The target is a glycosyl transferase from Bacillota.

Target sequence: MEALVLSCSTGGGHNAAAKAIVEQLKEHHHHVVFFDPYSLKSKHLAHQVGETYIKTVQMAPRLFGLIYKIGKAYSNMQHILPIDSPVYLVQKKSAQRLKAYLDEHHFDAIITTHLFCGEILSQLKRQNYQLPPIYFIATDYTCIPFEEEIEVDSFVIPSKDLEAEFKKAKVKAKEILPFGIPTKKGFHEPIAKNEAKRKLGLDENKKYILIAGGSIGVGDINETIDTLQTFLLSHRDHELIILVGNNLHLYEHLQLKYEGFKKKHLIKMTDQMPDYMKASELFISKPGGLSSTEAAVSNIPFVIVNPIPGCEDKNAQFFTSHKMAYWAKDIKNELLPCVVKALDRENQECMLFHQQKTINPYAARDLVDYIEKK

Starting minibinder: MSKKFFKLAMDLLFVLASKKTKDEREDAFEEFMEKLRDKFTGSDEDFDKLYSDLRELFDEQNKVYDELQ

Folding the sequences together gives this model.
């Protein structure tokens, strides 16, 4: 089949989930086109939209109270507010560009992991433009704001245990599909811990704590490292792997601040994330929808720190209520107890069992198989 | 709460989040309000109230932005 996959580079793993679908589609010998619809104008616009989205998500939860307080005054006065905001017109232009692209390219299915792409497609659908079946993949363990407004054929949700929430939100889809958040095949492949260590050039006689430093932020990563150094004093066979991604400032900061700390391994951008998870005893991260799913699919003990208020709070709540992670709500006082609990054999066995019970490691395969049958 | 107001508030937040300095955010706020006035169908008094309300939101957005830096 001819498949179109759309996503935006906005953090939160939207592109990584989309790439997992692309990988699966290619493995089934389908032709796949993958891009960011804002790139139809320019790379600069796509990048600008991505950075701005991340900041907006970080700021919005702190402002919801004020927005609601002020907004009450406009409940009976909506008619004086414009139908379209100034920013809405940018989405309209992007929808027009996508329409022009689709007029010249045939697809049997459209798949998207990103709210903005879902809104662009919904605008075309409201214009009665003929679209192939549209599959929207939610990438957080809650129905995030505005997802109830996108108009798609199928709404893929992270877990069947969220079906009631998405139905209550009245998502506009012909069906809700509880296949899960797509992850790359490598995360659930059976590979021995020592084999993963060898592939990464790690010492097989050491135990590793994996930290997603790029997602945590500078102040919080310093406190995390300082707390864990205390743990390492009594656990001399343990070392830290700190993922810094593309953040050169963070890399340089940690190099300088922790110059004398020999048990740290700073890792820049890598495509070997499945190997790092398999090699490690524990994962410490903010609970992004995709990264939390990758941890559960890899079956690694998981400690949650510093969720972004709003959707990441919901991810943390879902994982902890399903016994798939511990949540250190205060790094200074709670991280070390959570690490000790997560490294205890019986607690690990319980956590890993619930990860396997709740999280579908075959989400990408199940969705592609479903689309092929239609 | 008004869905139109909520969308407007979120669009304002998105526009302000795209700017790096307080001066740039102030310029973006005034440009946003100018474009909003062109489409606004209420009285001048209603617009002055909307401007004041969105200014209050903008001031809090700046505070949150500075804390995240």
């Amino acid at each position: 089949m001819e498949a179109l996959v759309l996503s935006c580079s906005t953090g939160g793993g939207h592109n990584a989930a989309a790439k997992a679908i692309v990988e699966q589609l290619k493995e089934h010998h389908h032709h796949v086109v993958f891009f960011d619809p804002y790139s139809l104008k320019s790379k600069h616009l796509a990048h600008q939209v991505g950075e701005t989205y991340i900041k907006t998500v970080q700021m919005a939860p702190r402002l919801f109270g004020l927005i609601y307080k002020i907004g009450k005054a406009y409940s009976n006065m909506q008619h004086i507010l414009p139908i379209d905001s100034p920013v809405y017109l940018v989405q309209k232009k992007s929808a027009q560009r996508l329409k022009a692209y689709l007029d010249e390219h045939h697809f049997d299915a459209i798949i998207t992991t990103h709210l903005f792409c879902g809104e662009i497609l919904s605008q075309l659908k409201r214009q009665n433009y003929q679209l192939p079946p549209i599959y929207f993949i939610a990438t957080d363990y809650t129905c995030i704001p505005f997802e109830e407004e996108i108009e798609v054929d199928s709404f893929v949700i992270p877990s069947k245990d969220l079906e009631a929430e998405f139905k209550k939100a009245k998502v506009k889809a012909k069906e809700i599909l509880p296949f899960g958040i797509p992850t790359k095949k490598g995360f659930h492949e059976p590979i021995a811990k020592n084999e993963a260590k060898r592939k990464l050039g790690l010492d097989e006689n050491k135990k590793y704590i994996l930290i997603a430093g790029g997602s945590i932020g500078v102040g919080d990563i310093n406190e995390t490292i300082d707390t864990l150094q205390t743990f390492l004093l009594s656990h001399r066979d343990h070392e830290l792997i700190i993922l810094v991604g593309n953040n050169l400032h963070l890399y340089e900061h940690l190099q300088l601040k922790y110059e004398g700390f020999k048990k740290k391994h700073l890792i820049k951008m890598t495509d070997q994330m499945p190997d790092y998870m398999k090699a490690s005893e524990l994962f410490i991260s903010k609970p992004g929808g995709l990264s939390s799913t990758e941890a559960a699919v890899s079956n690694i003990p998981f400690v949650i720190v510093n969720p972004i208020p709003g959707c990441e709070d919901k991810n943390a709540q879902f994982f902890t209520s399903h016994k798939m992670a511990y949540w250190a709500k205060d790094i200074k006082n709670e991280l070390l107890p959570c690490v000790v609990k997560a490294l205890d054999r019986e607690n690990q066995e319980c956590m890993l069992f619930h990860q396997q019970k709740t999280i579908n490691p075959y989400a990408a395969r199940d969705l592609v198989d479903y689309i092929e049958k239609k | 709460m008004s869905k139109k107001f909520f969308k407007l508030a979120m669009d304002l937040l998105f526009v302000l989040a795209s700017k790096k300095t307080k001066d740039e955010r102030e310029d973006a706020f005034e440009e946003f309000m100018e474009k909003l006035r062109d489409k606004f169908t209420g009285s001048d008094e209603d617009f002055d109230k909307l401007y004041s309300d969105l200014r209050e939101l903008f001031d809090e957005q700046n505070k949150v932005y500075d804390e995240l830096q």

All structures and effects on binding described here come from computation, not from experiment.

Grafting Thr41 to Lys onto the starting binder, the first reference, leaves its predicted grip on the target about the same. In this binder loop, Thr41 hydrogen-bonds to the backbone of target His79, whereas Lys41 lies against target Ile80 and forms a backbone-to-backbone hydrogen bond with it. That bond needs no particular side chain, and the exchange seems to be an even one. Thr41 stays.

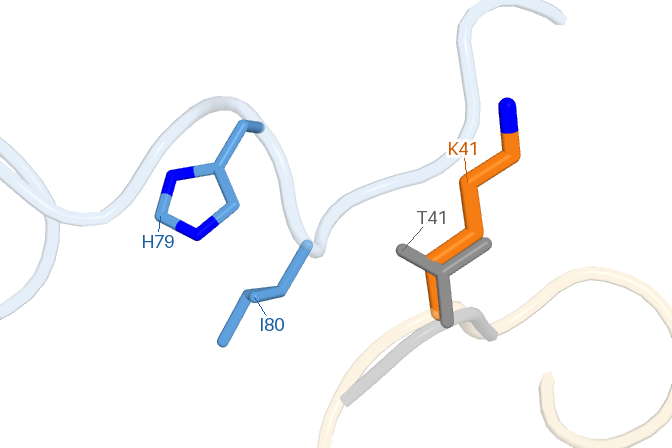
Thr41 to Lys near target His79 and Ile80, with the old side chain in gray, the new one in orange and target residues in blue. In every panel, a dashed line is a polar contact in that particular model; only those that persist from model to model count as bonds in the text.

The candidate bearing Lys39 to Gln is modelled to engage the target more tightly than the reference does. Both side chains, in the binder's second helix, touch target Pro82, but glutamine adds a hydrogen bond to the backbone of target Asp84. Its neutral amide suits the exposed backbone of a loop, which probably explains the gain. This candidate becomes the reference.

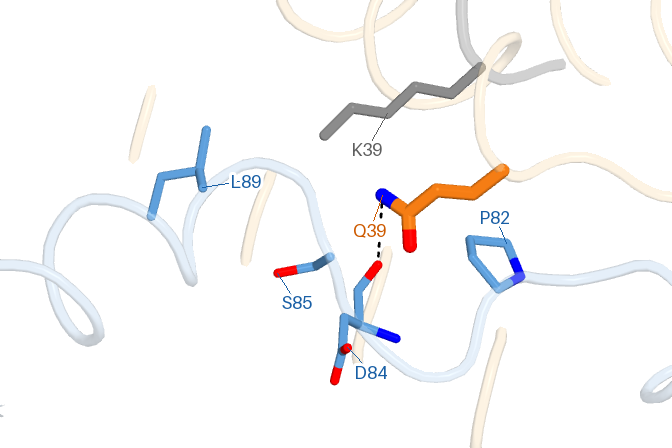
Lys39 to Gln beside target Pro82, Asp84, Ser85 and Leu89.

Lys3 to Arg is expected to leave binding essentially as is. Near the start of the binder's first helix, Lys3 forms a salt bridge with target Glu148, and the broader charged group of arginine reaches target Glu149 as well. Salt bridges exposed to water often contribute little, which may be the case here. The mutation is not kept.

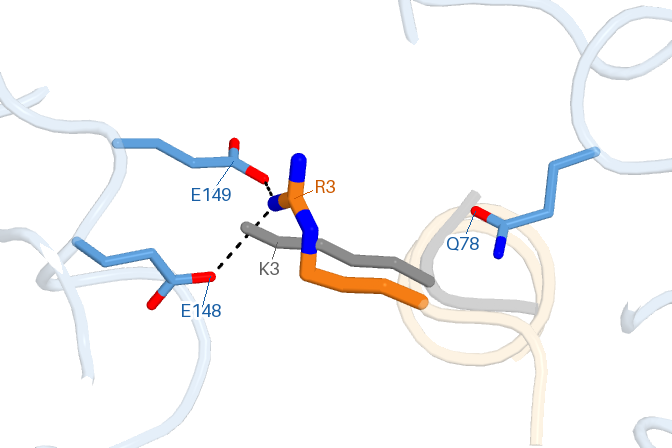
Lys3 to Arg with target Gln78, Glu148 and Glu149.

Owing to Gln61 to Tyr, the modelled complex strengthens. Gln61, in the binder's third helix, touches target Leu63, while the tyrosine ring covers both Leu63 and Met59. An aromatic face is plausibly a better partner than an amide for these hydrophobic side chains. Elsewhere, binder Met10, Ala17 and Leu68 gain contact with target Phe64, Thr56 and Arg62, respectively. Binder Ser2 and Thr41 lose hydrogen bonds, and Phe14 leaves target Tyr53. Tyr61 joins the reference.

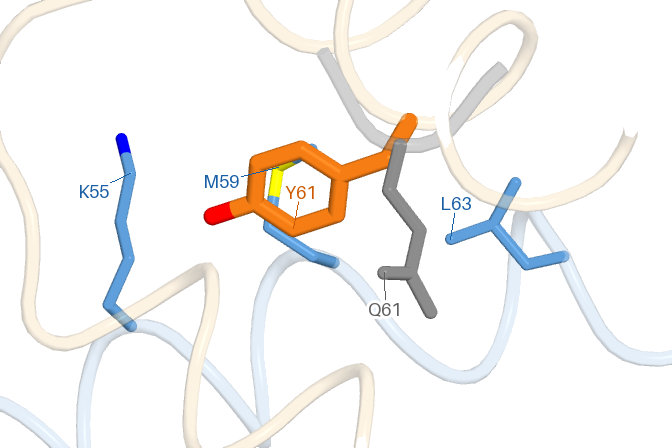
Gln61 to Tyr alongside target Lys55, Met59 and Leu63.

Bottom line on Leu50 to Phe: improved predicted binding. This third-helix residue rests against target Tyr74 and Leu81 before and after, so any local benefit likely comes from a larger, flatter side chain filling the same space more fully. Binder Ser2 regains its hydrogen bond to target Gln78, Phe14 returns to target Tyr53, and Leu8 meets target Pro82, although Lys7 loses a salt bridge with target Glu149. Phe50 is carried forward.

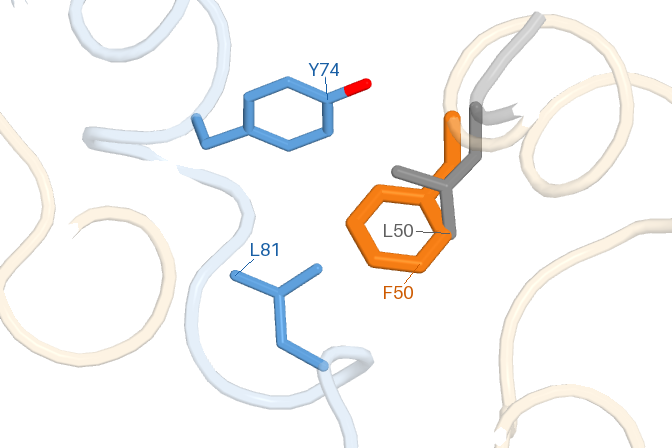
Leu50 to Phe next to target Tyr74 and Leu81.

Grafting Leu13 to Val and Lys35 to Val together onto the reference improves its computed grip. In the first helix, the shorter Val13 keeps target Leu63 but gives up Ala60, and neighboring binder Phe14 shifts from target Tyr53 to Thr56. In the second helix, Val35 touches target Pro86 just as lysine does, now with a compact nonpolar group that may suit the proline ring. The contacts offer no clear explanation, and neither mutation can be credited alone. Both enter the reference.

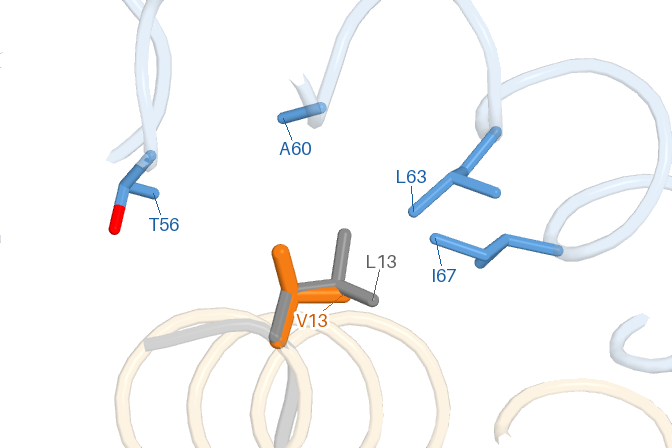
Leu13 to Val among target Thr56, Ala60, Leu63 and Ile67.

The binder bearing Glu60 to Asp is predicted to engage the target about as tightly as the reference does. Either acid lies against target Leu63 and Leu66 from the third helix. Shortening the side chain preserves both the charge and these partners, consistent with the lack of effect. Glu60 remains.

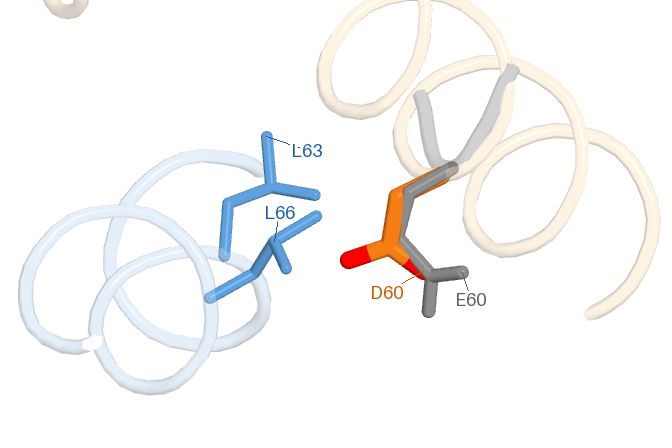
Glu60 to Asp by target Leu63 and Leu66.

The pairing of Asp11 to Met with Asp53 to Met is expected to weaken binding greatly. Binder Asp11, in the first helix, hydrogen-bonds to target Ser85, and Asp53, in the third, to target Tyr74. Methionine keeps neither bond. Met11 instead touches target Pro86, Val87 and Val90, while Met53 adds target Ala73 to Ile70 and Tyr74. Binder Ser2 also loses target Tyr74, and Lys4 loses its hold on target Gln78. The added hydrophobic contact apparently cannot replace these interactions, though the cost of each mutation is unresolved. Both aspartates stay.

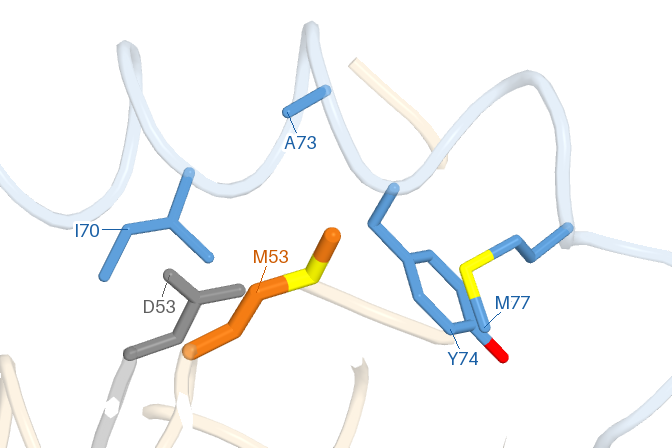
Asp53 to Met with target Ile70, Ala73, Tyr74 and Met77.

Owing to Gln39 to Phe, the predicted complex weakens sharply. Binder Gln39 touches target Pro82 and Asp84 and hydrogen-bonds to the latter's backbone. Phenylalanine cannot make that bond and contacts target Ile83 instead, while binder Leu36 also loses Pro82. Together with the lysine comparison, this suggests that the position rewards a side chain able to bond to the loop backbone, and that a bulky ring disturbs the fit. Gln39 is retained.

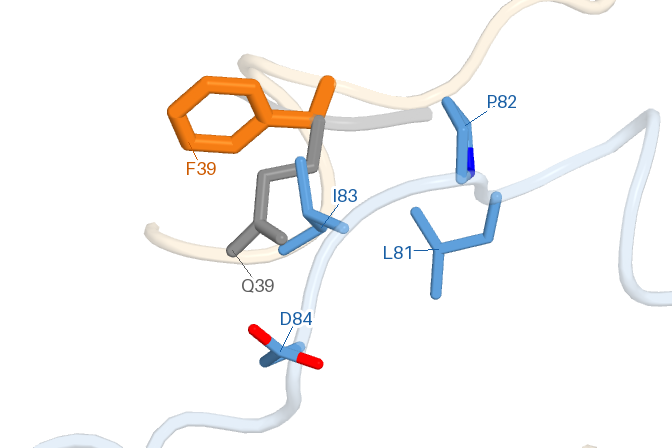
Gln39 to Phe along target Leu81, Pro82, Ile83 and Asp84.

Bottom line on Glu56 to Lys: computed binding is largely unaffected. Glu56, in the binder's third helix, leans on target Leu66 and Ile70, which lysine only grazes. Binder Lys4 meanwhile picks up target Ile83. Tolerance of a charge reversal suggests that position 56 contributes little, as might be expected with no charged partner. The reference keeps Glu56.

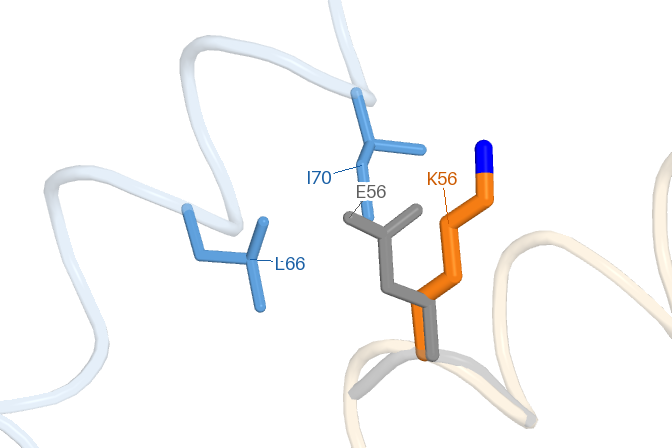
Glu56 to Lys near target Leu66 and Ile70.

Grafting Phe5 to Arg and Phe40 to Met onto the reference loosens its modelled grip considerably. Phe5, in the first helix, lies across target Ile70, Gly71 and Tyr74, where the absence of a side chain on glycine leaves room for a ring. Arginine retains only Ile70. In the binder loop, Met40 touches target Leu81 in place of Ile80 and Pro82. The contacts of binder Ser2 with target Tyr74 and of Lys4 with target Gln78 disappear too. Charge on a nonpolar patch and lost ring contacts are both plausible causes, but the pair cannot separate them. Neither mutation is adopted.

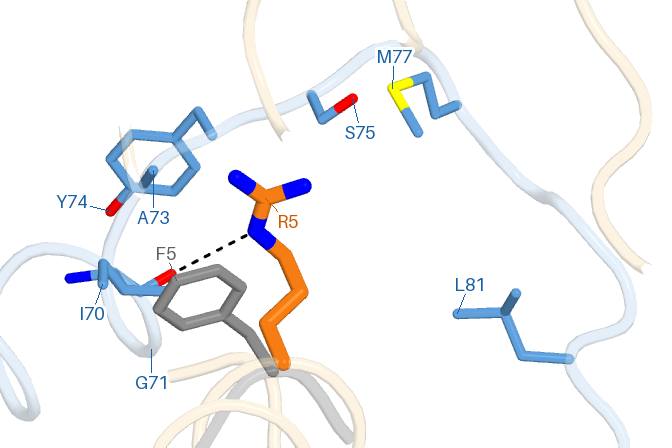
Phe5 to Arg amid target Ile70, Gly71, Ala73, Tyr74, Ser75, Met77 and Leu81.

The candidate bearing Phe40 to Leu is predicted to engage the target less tightly than the reference does. Phenylalanine spans target Ile80 and Pro82, whereas leucine reaches only Pro82. Binder Thr41 gains a hydrogen bond to the backbone of target His79, but Phe14 loses target Thr56. Since leucine is also hydrophobic, the ring's reach seems to be what matters. Phe40 stays.

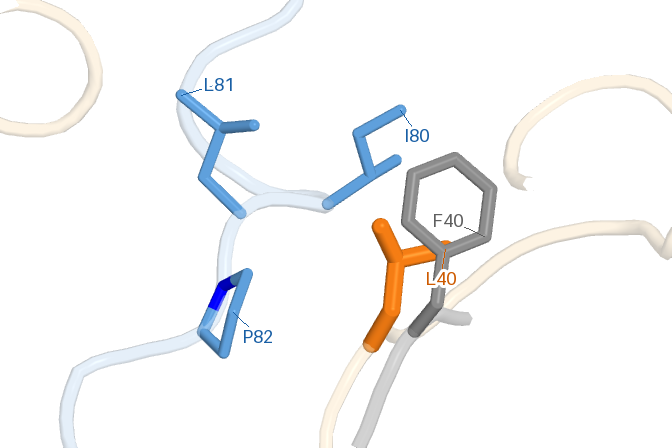
Phe40 to Leu beside target Ile80, Leu81 and Pro82.

Phe5 to Tyr combined with Phe50 to Tyr is expected to weaken binding. Binder Tyr5 keeps target Tyr74 but leaves Ile70 and Gly71 for Ile80, hydrogen-bonding to its backbone. Binder Tyr50 gains a hydrogen bond involving backbone with target Tyr74 but loses Leu81. Again, binder Ser2 parts from target Tyr74 and Lys4 from target Gln78. The hydroxyls may draw the rings away from favorable nonpolar contacts, though neither mutation is tested alone. The reference is unchanged.

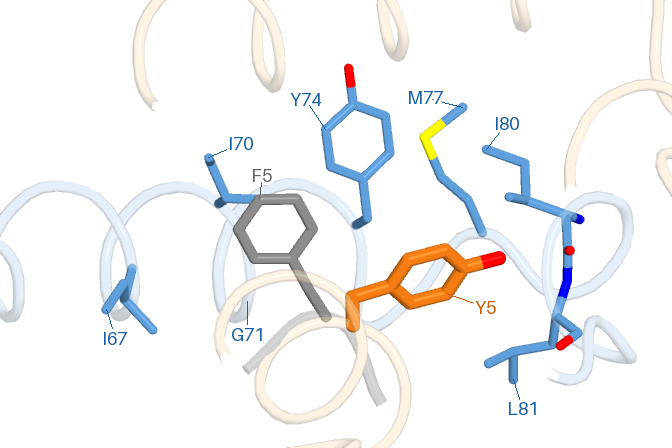
Phe5 to Tyr with target Ile67, Ile70, Gly71, Tyr74, Met77, Ile80 and Leu81.

The best design overall carries Leu13 to Val, Lys35 to Val, Lys39 to Gln, Leu50 to Phe and Gln61 to Tyr. It is predicted to bind far better than the starting binder, with a confidently modelled interface.

Final sequence: MSKKFFKLAMDLVFVLASKKTKDEREDAFEEFMEVLRDQFTGSDEDFDKFYSDLRELFDEYNKVYDELQ

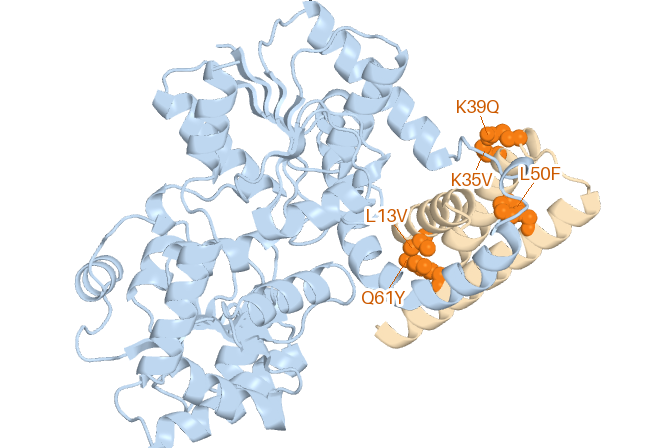
The final complex, with the target in pale blue, the binder in pale orange and side chains that differ from the start as orange spheres.

The predictions favor a binder that covers this target's hydrophobic helical surface and adjoining loop with aromatic rings. Single mutations support binder Tyr61 against target Met59 and Leu63, Phe50 against target Tyr74 and Leu81, and Phe40 across target Ile80 and Pro82. Binder Phe5 over target Gly71 and the valines at 13 and 35 are favored too, on evidence from pairs only. Binder Phe6, Met10 and Phe14 add nonpolar contact but are untested.

Among polar residues, the predictions favor binder Gln39 bonded to the backbone of target Asp84 and, less certainly, Asp11 and Asp53 bonded to target Ser85 and Tyr74. The substitutions tried at binder positions 3, 41, 56 and 60 make little difference. The modelled results argue against a ring at 39, leucine at 40, replacing both aspartates with methionine, and the paired mutations that make position 5 more polar. Each unfavorable pair also detaches binder Lys4 from target Gln78, so that contact appears worth preserving.